Side-chain swaps in a minibinder for a THUMP-like domain

The starting design is a 68-residue minibinder, and its target is a THUMP-like domain-containing protein from Propionibacteriaceae.

Target: MAAPQAFVYEPDGAVVRAGLTDELARLLRADRLDAHAAYLTAPHHLPTPFAEAFAVSEVLPFDEKALRAWVRERGVGTLEIKKRGLDVDPAALRRRLKPKGRAAATLILTPSPSGALALVCSRA

Starting design: DDDDDDDRRRRRRERRELRKALSLLLRLSPFLSPEEIDAILRQIFEGFPGFDAREFQREFYEEYRELR

Nothing here is measured: the structures are computer models, and each effect comes from comparing predicted interfaces.

The binder sits on the target with two helices. Its first helix forms salt bridges to target D12 and R17 and lays leucines against a largely hydrophobic patch that includes target L20, L27 and F50. Its second helix and the following loop meet the target from R17 to L20. Each round makes one or two swaps in the incumbent, the best design so far.

Round 1. Binder K20 forms a salt bridge with target D12 and touches A14 and F50, while binder I44 rests on target L20. What do K20→R and I44→V do together?

Prediction: The pair comes out far behind. The arginine keeps the salt bridge but loses target A14 and F50, the valine touches target A18 and L20, and binder S23 meets F50. Lost packing may be the cost, but the two swaps cannot be judged separately.

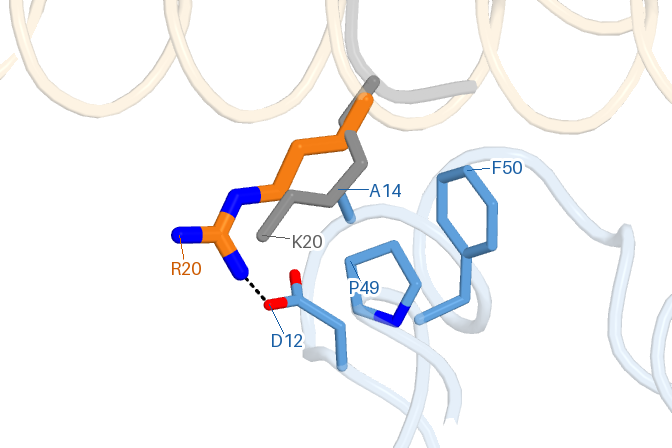
K20→R near target D12, A14, P49 and F50, with the old side chain gray, the new one orange and target residues blue. Only one of the repeated predictions is pictured each time, with dashes for its possible hydrogen bonds; the description keeps to bonds found in a majority of the models.

Round 2. Binder E17 touches target A14 and pairs with R17, and binder L24 nestles among target V15, L20, L24, L27 and F50. How do E17→Y and L24→I fare?

Prediction: They fall far behind, and the model cannot place the binder with confidence. Tyrosine gives up a charge, and isoleucine branches closer to the backbone than leucine, so either could spoil the fit.

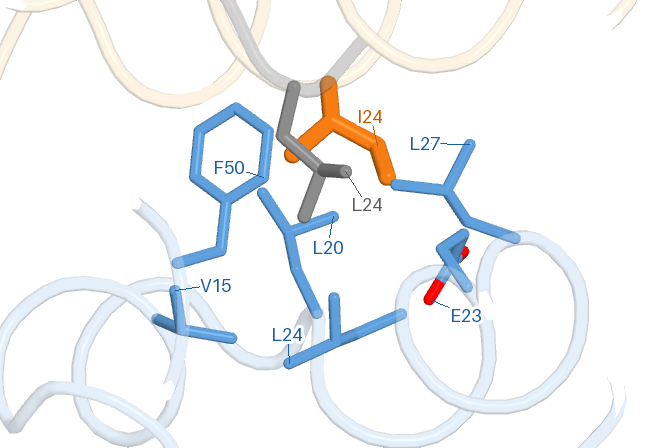
L24→I among target V15, L20, E23, L24, L27 and F50.

Round 3. What if L24→I, at that same hydrophobic patch, comes with K20→Y, replacing the binder's partner for target D12?

Prediction: Again the variant lands far behind, with no reliable pose. The shared isoleucine is a suspect, but both rounds also remove a salt bridge.

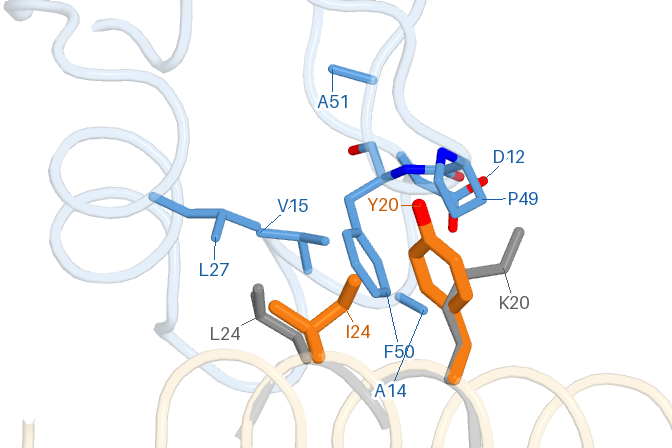
L24→I and K20→Y overlaid on the earlier pose, near target D12, A14, V15, L27 and F50.

Round 4. Binder F48, in the loop after the second helix, lies against target R17 and A18. What follows from F48→W?

Prediction: Tryptophan comes out ahead and makes the new incumbent. It keeps both contacts and reaches target A14, probably because its larger ring system covers more of this helix. Elsewhere, binder I40 gains target L20, while binder E14 stops packing on R17 and binder L28 leaves target L27.

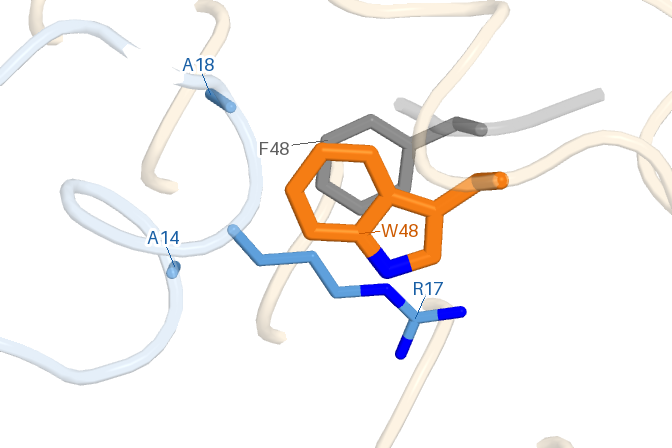
F48→W beside target A14, R17 and A18.

Round 5. Binder E14 has a salt bridge to target R17, and binder L24 contacts target V15, L20, L24 and F50. Where do E14→L and L24→R leave the design?

Prediction: Far behind the incumbent, without a dependable placement. Pushing a charge into a hydrophobic patch is plausibly costly, though the lost salt bridge may matter too.

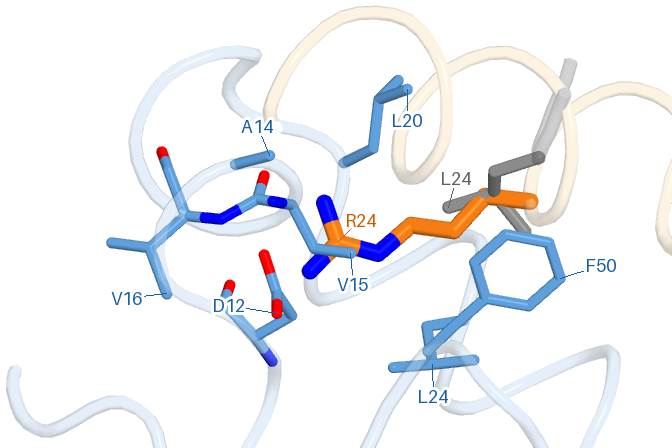
L24→R overlaid on the earlier pose, near target V15, L20, L24 and F50.

Round 6. Binder D1 has no lasting contact with the target, and binder R27 leans on target F50. What comes of D1→S with R27→V?

Prediction: This variant moves ahead, and both swaps carry forward in the new incumbent. The serine still has no steady partner, while the valine touches target L27 as well as F50. A compact nonpolar group likely suits these neighbours better than a charged one, although the valine is not tested alone.

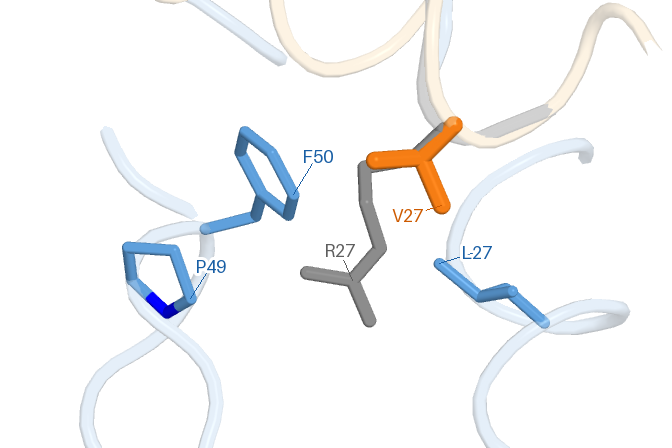
R27→V beside target L27, P49 and F50.

Round 7. Binder E17 still touches target A14 and pairs with R17. How does E17→Q compare?

Prediction: The two come out about level, so the incumbent stays. Glutamine keeps the A14 contact and hydrogen-bonds to target R17, suggesting that a neutral polar partner can stand in for the charge.

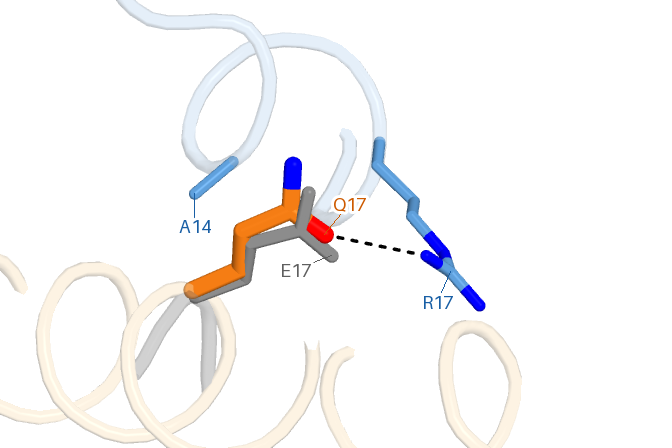
E17→Q beside target A14 and R17.

Round 8. Binder G47 hydrogen-bonds to target R17 through its backbone. What does adding a side chain with G47→N do?

Prediction: It is roughly a tie, and glycine remains. Asparagine retains that bond, adds one to the backbone of target R17 and packs against that residue. Binder I44 loses target L20, however, which may cancel the gain.

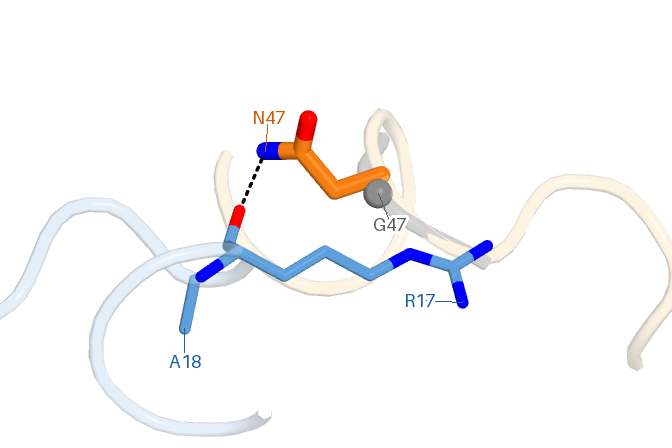
G47→N beside target R17 and A18.

Round 9. Binder S23 sits against target F50. What is the effect of S23→A?

Prediction: Neither version pulls ahead, and serine is retained. Alanine also touches F50, so the hydroxyl seems dispensable. A hydrogen bond from binder K20 to the backbone of target P49 disappears at no evident cost.

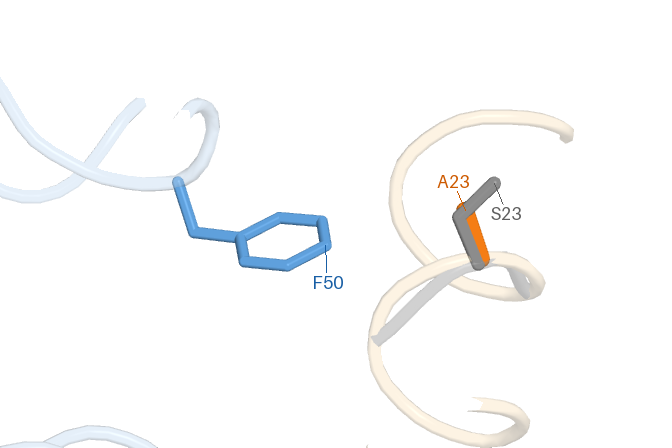
S23→A beside target F50.

Round 10. Binder L28 contacts target E23, and binder Q43 hydrogen-bonds to the backbone of target A18 and G19. How do L28→A and Q43→L turn out?

Prediction: Together they drop far behind, leaving the binding pose uncertain. Alanine offers less packing surface and leucine's side chain cannot make hydrogen bonds, so either loss could be responsible.

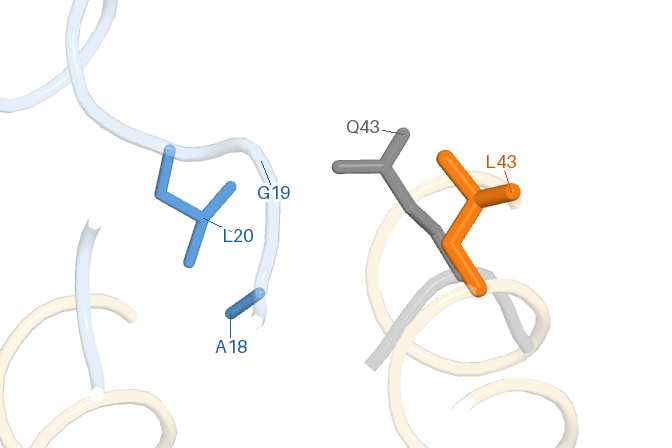
Q43→L overlaid on the earlier pose, near target A18, G19 and L20.

Round 11. Binder W48 spans target A14, R17 and A18. With the round 6 swaps in place, what does W48→F do?

Prediction: Phenylalanine comes out behind. It no longer reaches target A14, binder I40 loses target L20, and binder K20 loses its bond to P49. New packing by binder E14 on R17 and K20 on A14 apparently does not compensate. As in round 4, the larger ring is favored.

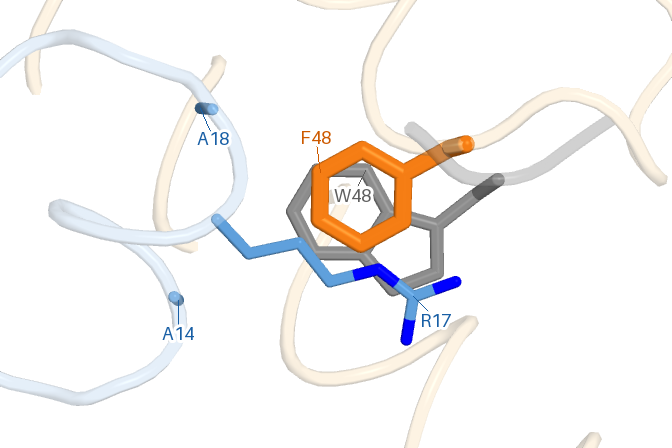
W48→F beside target A14, R17 and A18.

Round 12. What happens when binder E17, the neighbour of target A14 and R17, undergoes E17→I?

Prediction: The design slips far behind. Isoleucine touches A14 but has no bond to target R17. Binder W48 loses A14 and binder K20 loses P49, although K20 gains A14 and binder I44 gains A18. Since glutamine is tolerated, the likely need here is a polar group that can reach the arginine, charged or not.

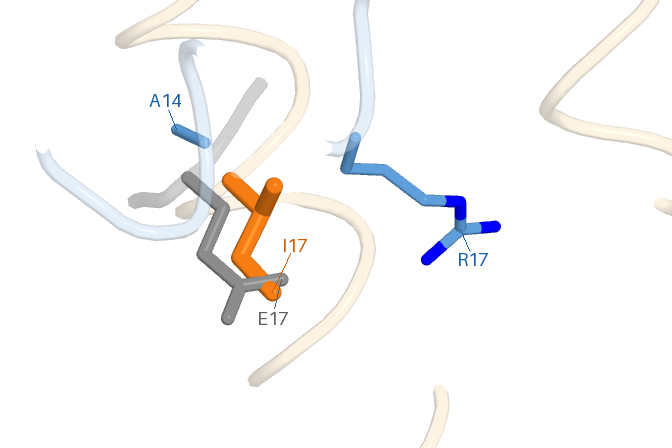
E17→I beside target A14 and R17.

Round 13. Binder I44 rests on target L20. How does I44→F perform?

Prediction: It trails the incumbent by a wide margin, and no trustworthy pose emerges. Phenylalanine is hydrophobic too, so the trouble is probably shape, with a rigid ring fitting poorly where isoleucine sits.

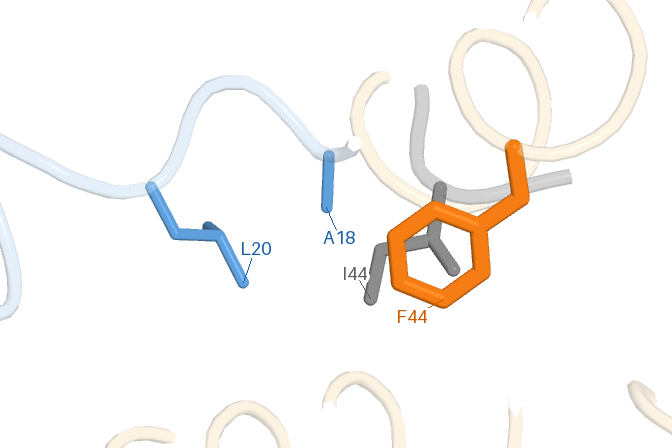
I44→F beside target A18 and L20.

Round 14. Binder A21 only grazes target A14, A18 and L20. What does A21→Y bring?

Prediction: Tyrosine puts the design far behind, with its placement in doubt. Alanine's light contact may mark a tight space where a large ring would force the helices apart.

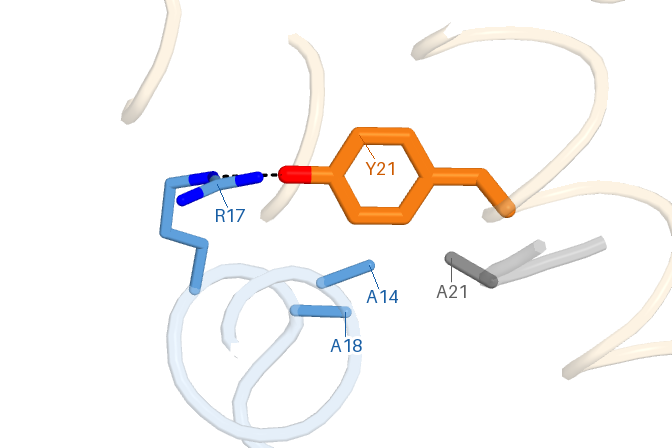
A21→Y beside target A14, R17 and A18.

Round 15. Binder L28 lies against target E23. What results from L28→R?

Prediction: The variant comes out far behind and has no convincing pose. Arginine could in principle pair with the glutamate, but leucine's nonpolar bulk may matter more. That would also fit round 10, though the contacts do not settle it.

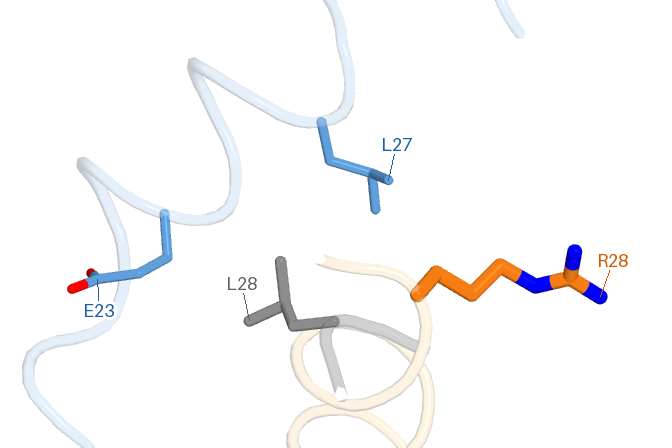
L28→R overlaid on the earlier pose, near target E23 and L27.

Round 16. Binder I44 again offers its contact with target L20. What about I44→Y?

Prediction: The incumbent stays far ahead, and the variant cannot be confidently positioned. Both aromatic residues tried here fare badly, which points to ring bulk more than to tyrosine's hydroxyl.

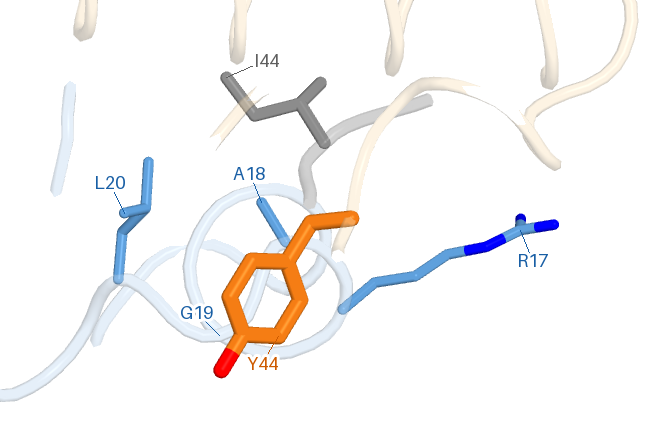
I44→Y overlaid on the earlier pose, near target R17, A18, G19 and L20.

The best design overall is the one from round 6, carrying D1→S, R27→V and F48→W. It comes out far ahead of the start in the prediction, with a confidently modelled interface.

Final design: SDDDDDDRRRRRRERRELRKALSLLLVLSPFLSPEEIDAILRQIFEGWPGFDAREFQREFYEEYRELR

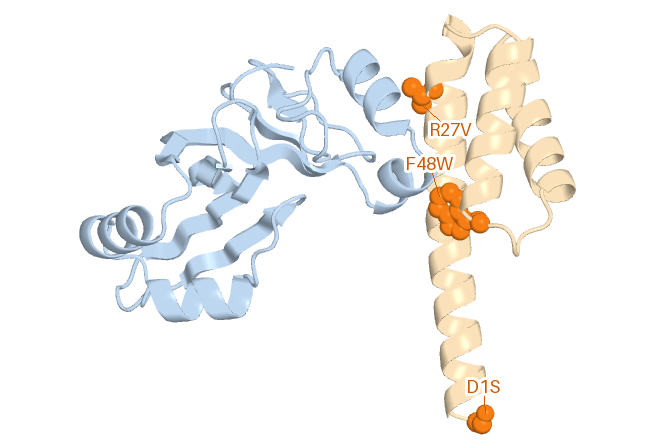
The final complex, with the target pale blue, the binder pale orange and the side chains that differ from the start as orange spheres.

For this target, the predictions favor a close-fitting aliphatic centre. Binder L24 meets target V15, L20, L24 and F50, binder V27 covers target L27 and F50, and binder I40 and I44 meet target L20. Binder L28 lies against target E23, and tryptophan is preferred to phenylalanine at binder 48, across target A14, R17 and A18.

Around that centre they favor polar partners: glutamate or glutamine at binder 17 for target R17, with E14 also pairing with that arginine, K20 pairing with target D12, and Q43 bonding to the target backbone at A18 and G19. The case for E14, K20, L24, V27 and Q43 is less direct, since each is changed only alongside another swap. Binder 23 accepts serine or alanine, and binder 47 glycine or asparagine. The predictions argue against aromatic rings at binder 21 or 44, arginine at 28, and a nonpolar residue such as isoleucine at 17.